# Mutating a nanobody against a bacterial DUF503 protein

The target is a bacterial DUF503 domain-containing protein.

Target sequence: MLLYLELKIFIRSSHSLKDKRQVVHSIKDRLKSRYNLSVSELNSDNKWQTATLGIAYVGQDGKDMERMKRNIEENIYLNGNAEILSVKEEIL

Starting nanobody sequence: QVKLEESGGGLVQAGGSLRLSCAASGRPLSDYSMGWFRQTPGKERELVAAILRFGDDTHYADSVKGRFTISRDNAKSTVYLQMNSLKPEDTAVYYCAALDRGRNWGYWGPGTQVTVSS

Predicted structure:
């Protein structure tokens, strides 16, 4: 089964596009180092406090997919200055 | 609402070890991803370690990897931080925190002082 998540995040600590790039890079690296998933930043919108992440995960069943979704969402809050504005979820 | 209270802080010599405990009450500990933060005067709080509620996945700051271990005992409603090979730069107030359903670190203990002397 394939889980696709599209997360729009707010980066409270960001005061520039450079700050945003650093936070997004850290989030992507942490997710990829901990989990077997693909993650990319979508849409370069020149806003320095928001970013959209596209995340793909191949899971075994619905319980595994829900566990991974929850862990991904909670990972956004690690290192403390990002929050989720919206989540789009698709199971393919 | 979950209530958190830290214990186990104190004075220790460099190279030594401490184990911090965080007692949770009011709500089951299993409802929360948990973290330990630390703060020195004049600086923002820094996430030191976290343990996620699903699968007990753990995360550590680079400065403590290999030295600190976070764990949880849901039956005792307690989160632990085992701190080994302590350095003077680990001196800080350590806070236990709970993550509010993937939104915020919304619940905090009052903190416990750890002082590492050379």
């Amino acid at each position: 089964m394939l889980l696709y998540l599209e997360l729009k995040i707010f980066i409270r600590s960001s005061h520039s596009l450079k700050d945003k790039r650093q936070v997004v890079h850290s989030i992507k690296d942490r997710l990829k180092s901990r989990y077997n998933l693909s993650v990319s930043e979508l849409n370069s919108d020149n806003k320095w406090q928001t970013a959209t992440l596209g995340i793909a995960y191949v899971g075994q069943d619905g319980k595994d997919m829900e566990r991974m979704k929850r862990n991904i969402e909670e990972n956004i809050y690690l290192n403390g200055n990002a929050e989720i504005l919206s989540v789009k979820e698709e199971i393919l | 609402q979950v209530k958190l209270e830290e214990s186990g802080g104190g004075l220790v010599q460099a190279g030594g070890s401490l184990r911090l405990s965080c007692a949770a009450s009011g709500r089951p500990l299993s409802d929360y991803s948990m973290g330990w933060f630390r703060q020195t005067p004049g600086k923002e709080r820094e996430l030191v370690a976290a343990i996620l509620r699903f699968g007990d996945d753990t995360h550590y700051a680079d400065s403590v990897k290999g030295r600190f271990t976070i764990s949880r005992d849901n039956a005792k409603s307690t989160v632990y931080l085992q701190m080994n090979s302590l350095k003077p730069e680990d001196t800080a107030v350590y806070y236990c925190a709970a993550l509010d359903r993937g939104r915020n670190w919304g619940y905090w203990g009052p903190g416990t002082q750890v002082t590492v002397s050379s």

Nothing here is measured; every structure and every effect on binding is a prediction.

## Candidate 1: L52I and N104L

With L52I and N104L, predicted binding goes down. The first mutation moves a side-chain branch closer to the backbone in CDR2, the nanobody's second binding loop, and the second replaces a polar amide with a hydrophobic group in CDR3. Neither this candidate nor the starting nanobody can be placed reliably on the target, so contacts cannot explain the loss. The starting sequence remains our working design.

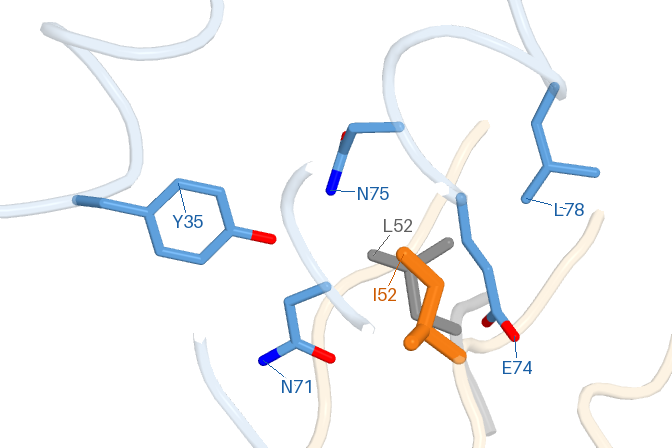
Binder mutation L52I, with the old side chain in gray, the new one in orange, and target residues including N71, E74 and L78 in blue. Only one of the repeated predictions is pictured each time, with dashes for its possible hydrogen bonds; the description keeps to bonds found in a majority of the models.

## Candidate 2: F54Y and D57L

The F54Y and D57L variant is expected to leave the nanobody less able to bind. Both mutations lie in CDR2: one adds a hydroxyl to an aromatic ring, and the other trades a negative charge for a hydrocarbon. The binding geometry is still uncertain, and we cannot divide the blame between them.

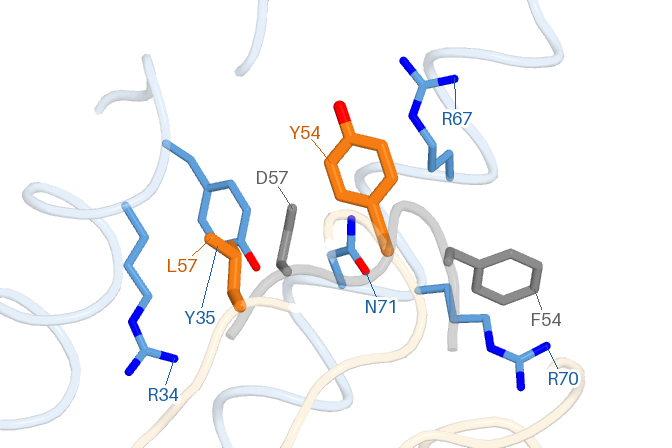
F54Y and D57L in the binder, with target R34, Y35, R67, R70 and N71.

## Candidate 3: L52T, R53N and R103V

Relative to the working design, the combination of L52T, R53N and R103V is predicted to bind worse. It puts small polar residues into CDR2 and a valine into CDR3, removing two positive charges. Without a dependable model of the complex, we cannot say whether charge or shape matters more.

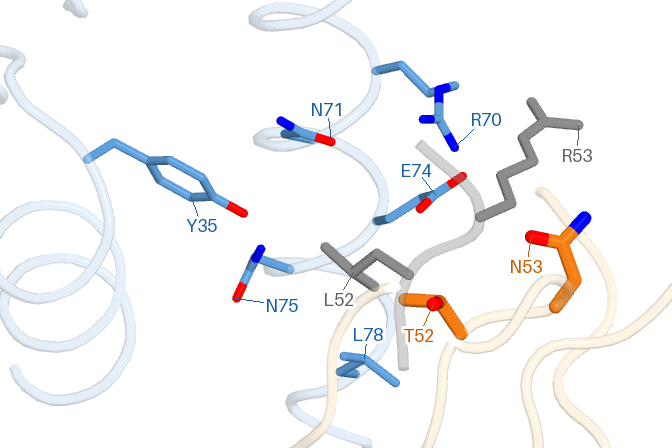
L52T and R53N in the binder, with target R70, N71, E74 and L78.

## Candidate 4: F54L and N104Q

For F54L with N104Q, the computed verdict on binding is unfavorable. CDR2 keeps a hydrophobic residue but loses a flat ring, while the CDR3 amide grows by one carbon. These are chemically modest steps, and the unsettled placement on the target offers no explanation for their cost.

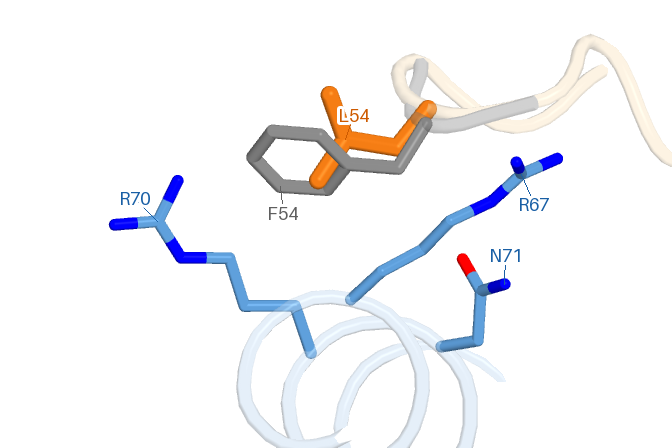
F54L in the binder, with target R67, R70 and N71.

## Candidate 5: L52Y and R101F

Modeling suggests that L52Y and R101F loosen binding. Each introduces an aromatic ring, one in CDR2 and one in CDR3. Rings can bury a lot of surface when they find a matching site, but no trustworthy arrangement emerges here.

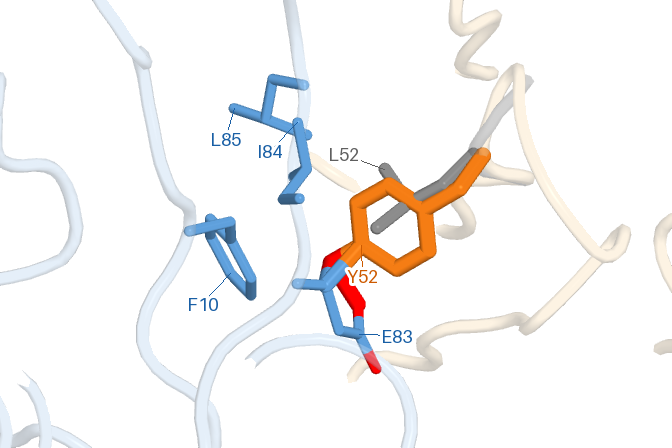
L52Y, with the old binder overlaid on the new pose and target F10, E83, I84 and L85 drawn.

## Candidate 6: R53D and N104D

With R53D and N104D, predicted binding stays about where it is. The pair reverses a charge in CDR2 and adds a negative one in CDR3. Since neither version has a well-defined position on the target, the tie says little about what an established interface would tolerate. The starting sequence stays in place.

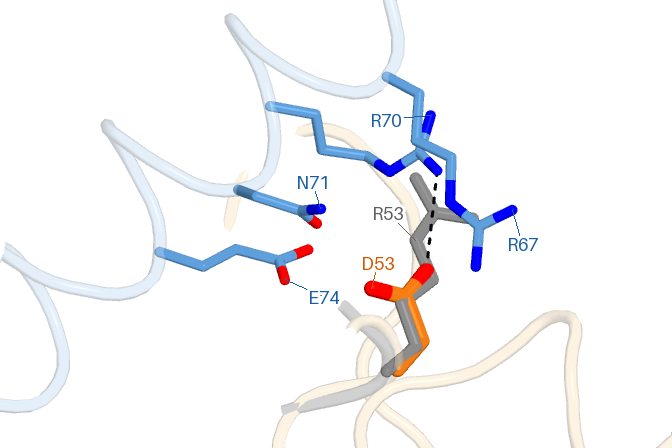
R53D, with the old binder overlaid on the new pose and target R67, R70, N71 and E74 drawn.

## Candidate 7: S33N, L52R and H59I

The S33N, L52R and H59I variant is predicted to be less able to bind. It enlarges a small polar residue in CDR1, while CDR2 gains a positive charge and exchanges a polar ring for a branched hydrocarbon. The complex remains too uncertain to read contacts from.

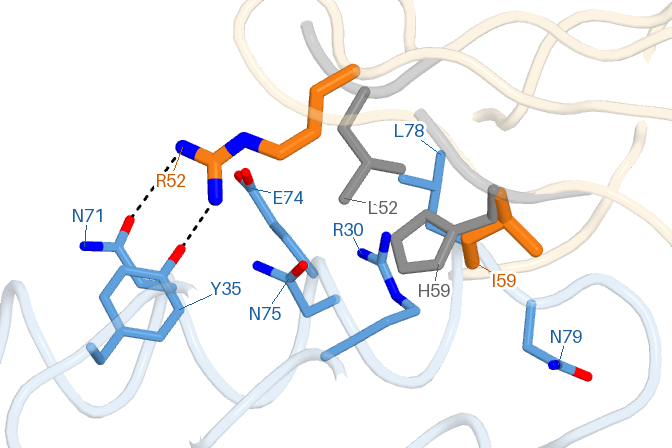
L52R and H59I, with the old binder overlaid on the new pose and target Y35, N71, L78 and N79 drawn.

## Candidate 8: L99Y and G102Y

Compared with the working design, L99Y with G102Y is expected to bind worse. CDR3 receives two bulky rings and loses a flexible glycine. That could restrict the shapes open to the loop, though there are no reliable contacts to check the idea against.

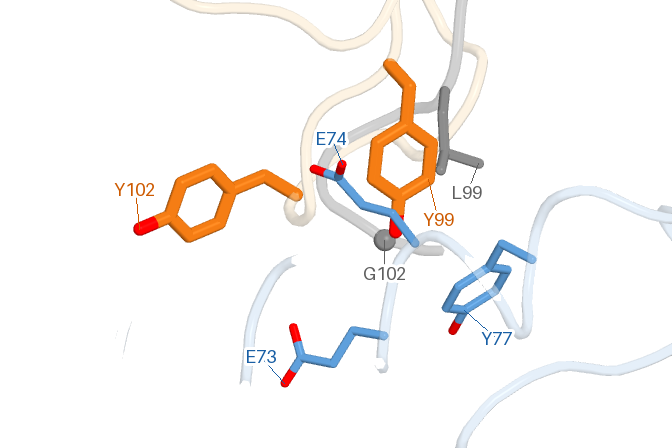
L99Y and G102Y in the binder, with target E73, E74 and Y77.

## Candidate 9: F54Y and H59N

For F54Y with H59N, the predicted effect on binding is favorable, and the nanobody now has a credible position on the target. In CDR2, Y54 rests against the target's helical residues R67, R70 and N71. Binder N59 touches target L78 and hydrogen-bonds to its backbone.

Tyrosine suits arginine-rich surfaces because its ring can lie along their long side chains, and asparagine offers a compact partner for exposed backbone. F54Y also appears in the unsuccessful candidate 2, so its companion mutation matters, but neither change is tested alone. Both enter the working design.

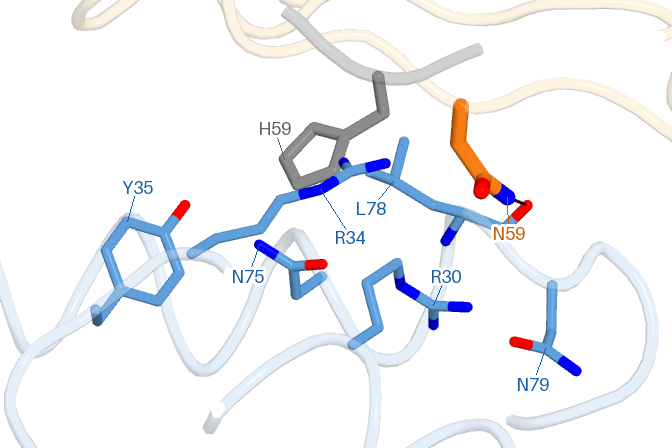
H59N in the binder, with target R34, Y35, L78 and N79.

## Candidate 10: R53S, R103I and N104M

The calculation suggests that R53S, R103I and N104M weaken binding, and the placement becomes uncertain again. In the working design, binder R103 forms a salt bridge with target E73, lies against Y77 and I84, and hydrogen-bonds to Y77 through its backbone. Binder N104 only grazes that tyrosine.

Isoleucine cannot preserve the salt bridge, which may outweigh any relief from removing binder R53's positive charge near target R70. The candidate is dropped.

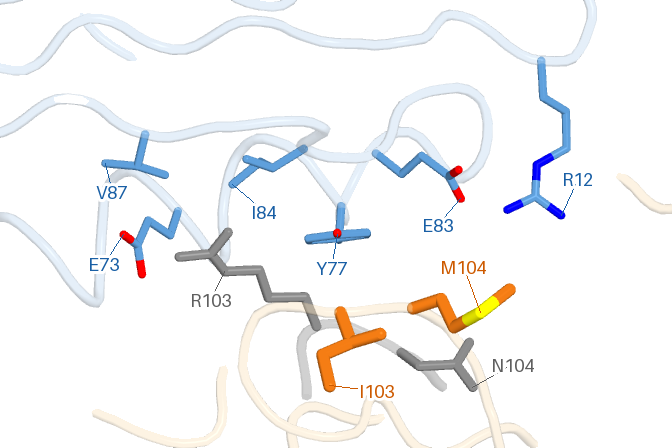
R103I and N104M in the binder, with target E73, Y77, I84 and V87.

## Candidate 11: R101G and N104G

With R101G and N104G, predicted binding goes up sharply. Binder R101 has no stable partner on the target, whereas G101 makes a backbone hydrogen bond to target E74. Binder position 104 hardly touches target Y77 before or after.

The neighboring CDR3 contacts shift too. Target Y77 loses its packing and backbone hydrogen bond from binder R103, but gains a backbone hydrogen bond from G102 and packing from W105. A plausible reading is that the glycines let the loop settle differently against the helix. Both are carried forward.

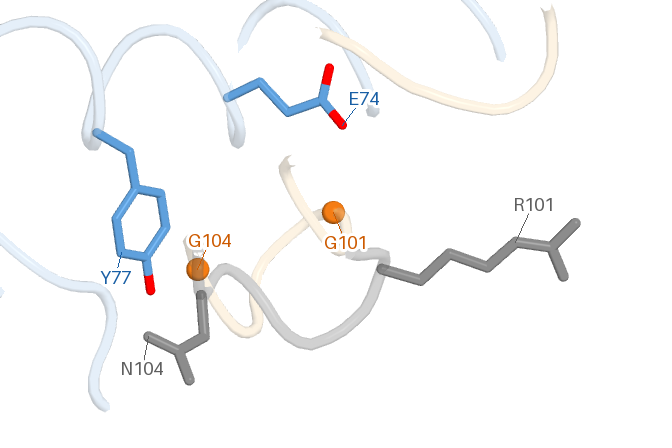
R101G and N104G, with the old binder overlaid on the new pose and target E74 and Y77 drawn.

## Candidate 12: A50I and G104L

The A50I and G104L variant is expected to be far less able to bind, and it has no dependable placement. Before mutation, binder A50 in CDR2 just brushes target L78, as binder G104 does target Y77. Light contact need not mean spare room: the larger side chains may crowd the interface, or CDR3 may depend on its glycine. Neither is kept.

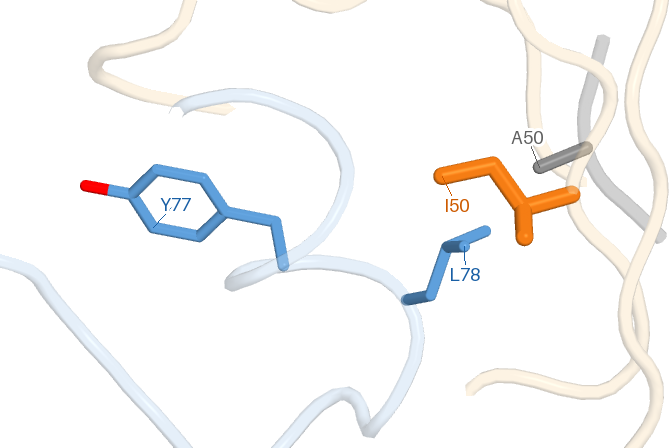
A50I in the binder, with target Y77 and L78.

## Candidate 13: R53K and Y54N

Relative to the working design, R53K with Y54N is predicted to bind worse. Binder K53 retains the arginine's salt bridge to target E74 and its proximity to the like-charged R70, but no longer packs against R70. Binder N54 hydrogen-bonds to target N71, as the Y54 backbone does, yet loses the packing across R67, R70 and N71. The hydrogen bond from binder D57 to target Y35 also disappears.

Polar bonds alone seem a poor substitute for the surface that the larger residues cover, and the working design is unchanged.

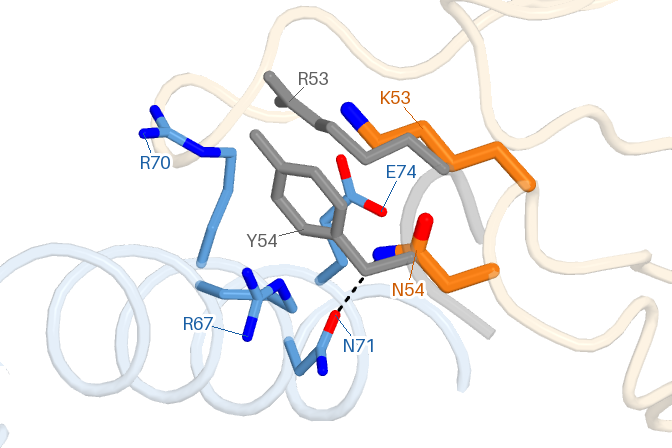
Y54N and R53K in the binder, with target R67, R70, N71 and E74.

## Candidate 14: D56G, G102R and R103W

For D56G, G102R and R103W, the computed verdict is favorable. Binder R102 keeps the backbone hydrogen bond to target Y77 and adds packing against V87, although it brings a positive charge near target K69. Binder position 56 in CDR2 makes no lasting target contact in either form, and W103, like R103 before it, only skims target Y77.

The added packing is the most visible gain, but the other mutations could help through loop shape. All three join the working design.

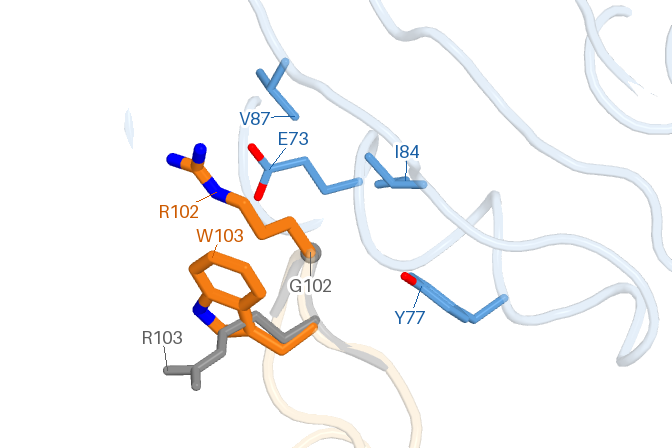
G102R and R103W in the binder, with target E73, Y77, I84 and V87.

## Candidate 15: L52F and G101K

Modeling suggests that L52F and G101K greatly loosen binding, leaving no convincing complex. In the working design, binder L52 nestles against target N71 and L78, and the G101 backbone bonds to target E74. Phenylalanine may be too bulky for the first site, while lysine may disturb the loop despite having a charge that complements the glutamate. Both are discarded.

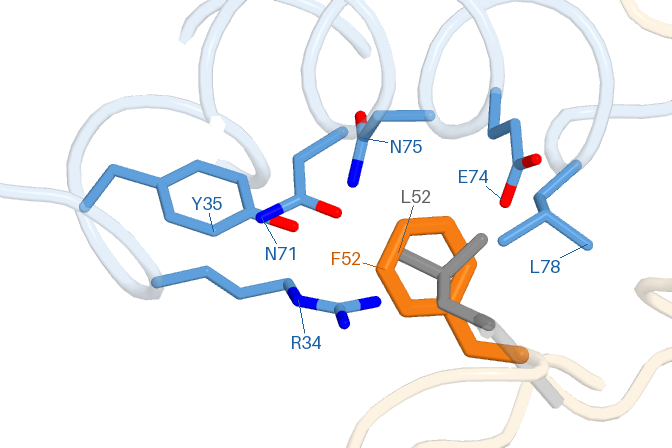
L52F in the binder, with target Y35, N71, E74 and L78.

## Candidate 16: D57E and G104Y

With D57E and G104Y, predicted binding falls steeply, even though several contacts are gained. Binder E57 keeps the packing with target R34 and the hydrogen bond to Y35, and adds a salt bridge to R34. Binder L52 now meets target E74, and binder W103 packs against and hydrogen-bonds to target E73.

However, binder Y104 makes only glancing contact with target Y77, which loses its hydrogen bonds with binder R102 and W105. Those bonds may matter more than the additions, or the loop may be strained without its glycine. The pair is not kept.

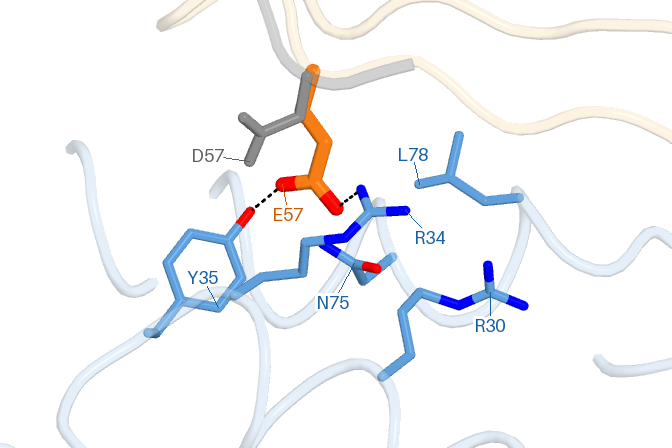
D57E in the binder, with target R30, R34 and Y35.

## Candidate 17: S33N and G101A

The S33N and G101A variant is predicted to be much less able to bind, and its position on the target becomes unclear. Both original binder residues hydrogen-bond to target E74, with G101 using its backbone. Even modest enlargement may spoil that close approach, although we cannot tell which mutation does the harm. Serine and glycine stay.

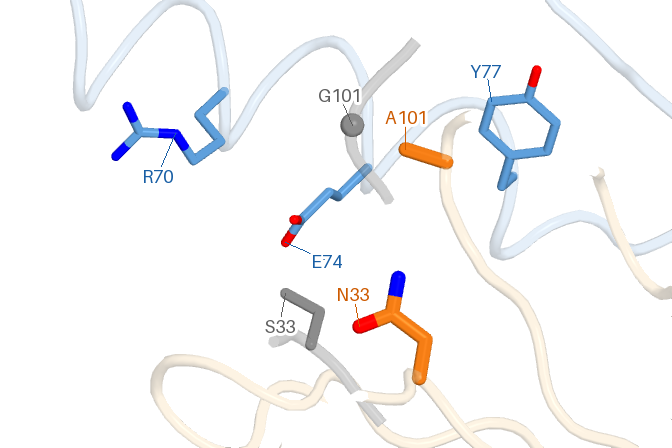
G101A and S33N in the binder, with target R70, E74 and Y77.

## Candidate 18: R53A and D57I

Against the working design, R53A with D57I is expected to bind worse. Binder A53 removes the like-charge pairing with target R70, but gives up most contact with it and the salt bridge to E74. Binder I57 still leans on target R34, but its side chain cannot hydrogen-bond to Y35.

Elsewhere, binder D31 gains a backbone hydrogen bond to target R70, while binder Y54 loses one to target N71. The lost interactions apparently outweigh the gains, and the candidate is set aside.

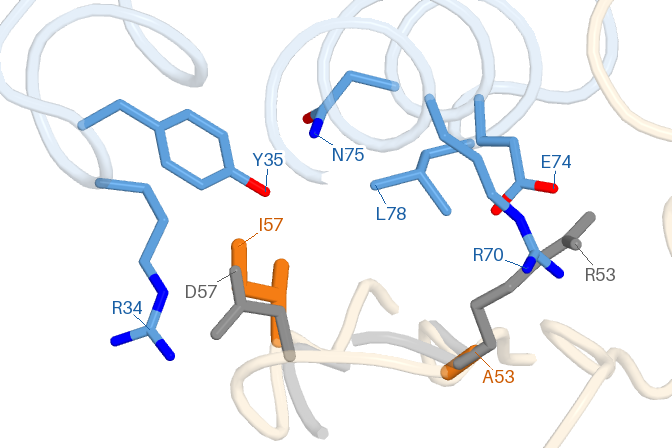
D57I and R53A in the binder, with target R34, Y35, R70 and E74.

## Candidate 19: L52I and R102L

For L52I with R102L, the prediction for binding is unfavorable. Binder I52 still touches target N71 and L78 and adds E74. Binder L102 keeps the backbone bond to target Y77, removes the charge near K69, and extends its packing from V87 to E73 and I84. These seemingly helpful contacts do not explain the result, and neither mutation is adopted.

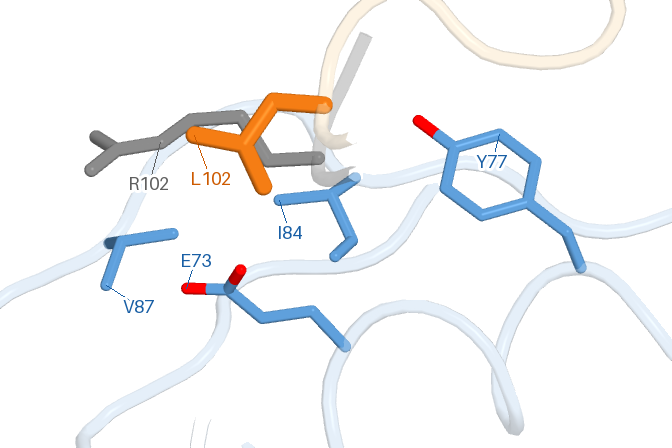
R102L in the binder, with target E73, Y77, I84 and V87.

## The final design

The best design is candidate 14, which carries F54Y, D56G, H59N, R101G, G102R, R103W and N104G. It is predicted to bind far better than the starting nanobody, with a confidently modeled interface.

Final sequence: QVKLEESGGGLVQAGGSLRLSCAASGRPLSDYSMGWFRQTPGKERELVAAILRYGGDTNYADSVKGRFTISRDNAKSTVYLQMNSLKPEDTAVYYCAALDGRWGWGYWGPGTQVTVSS

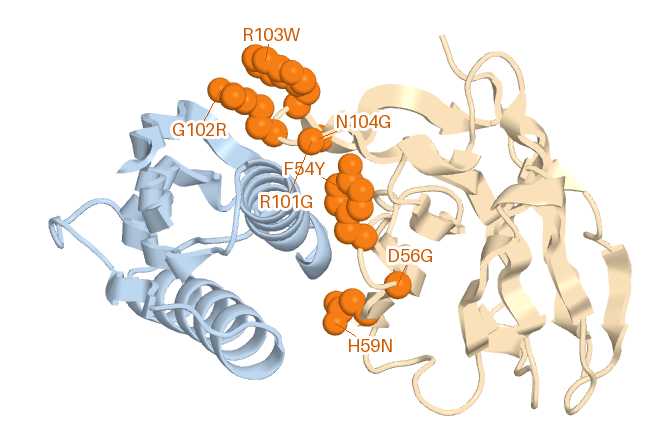
The whole final complex, with the target in pale blue, the binder in pale orange, and side chains that differ from the start as orange spheres.

## What this target wants from a binder

The predictions favor a binder that covers the target's helical surface from R67 to L78. Target E74 is a polar hub, served by the binder's small S33, positively charged R53 and the backbone of G101. Aromatic binder Y54 covers target R67 and R70, while hydrophobic binder L52 and framework L47 meet target L78. Polar residues suit the rest of CDR2: D57 bonds to target Y35, the T58 backbone to target R34, and N59 to both R34 and the L78 backbone.

In CDR3, the predictions favor glycines at 101 and 104, with the large nonpolar side chains of L99 and W105 against target Y77. Binder R102 and W105 also hydrogen-bond to that residue, and the long R102 side chain reaches target V87.

They disfavor candidates that add bulk at binder positions 33, 50, 101 or 104, replace L52, remove the ring at 54, or strip the charged groups from 53 and 57. Because every mutation is tested in combination, these preferences are inferences, and extra contacts alone do not guarantee better predicted binding.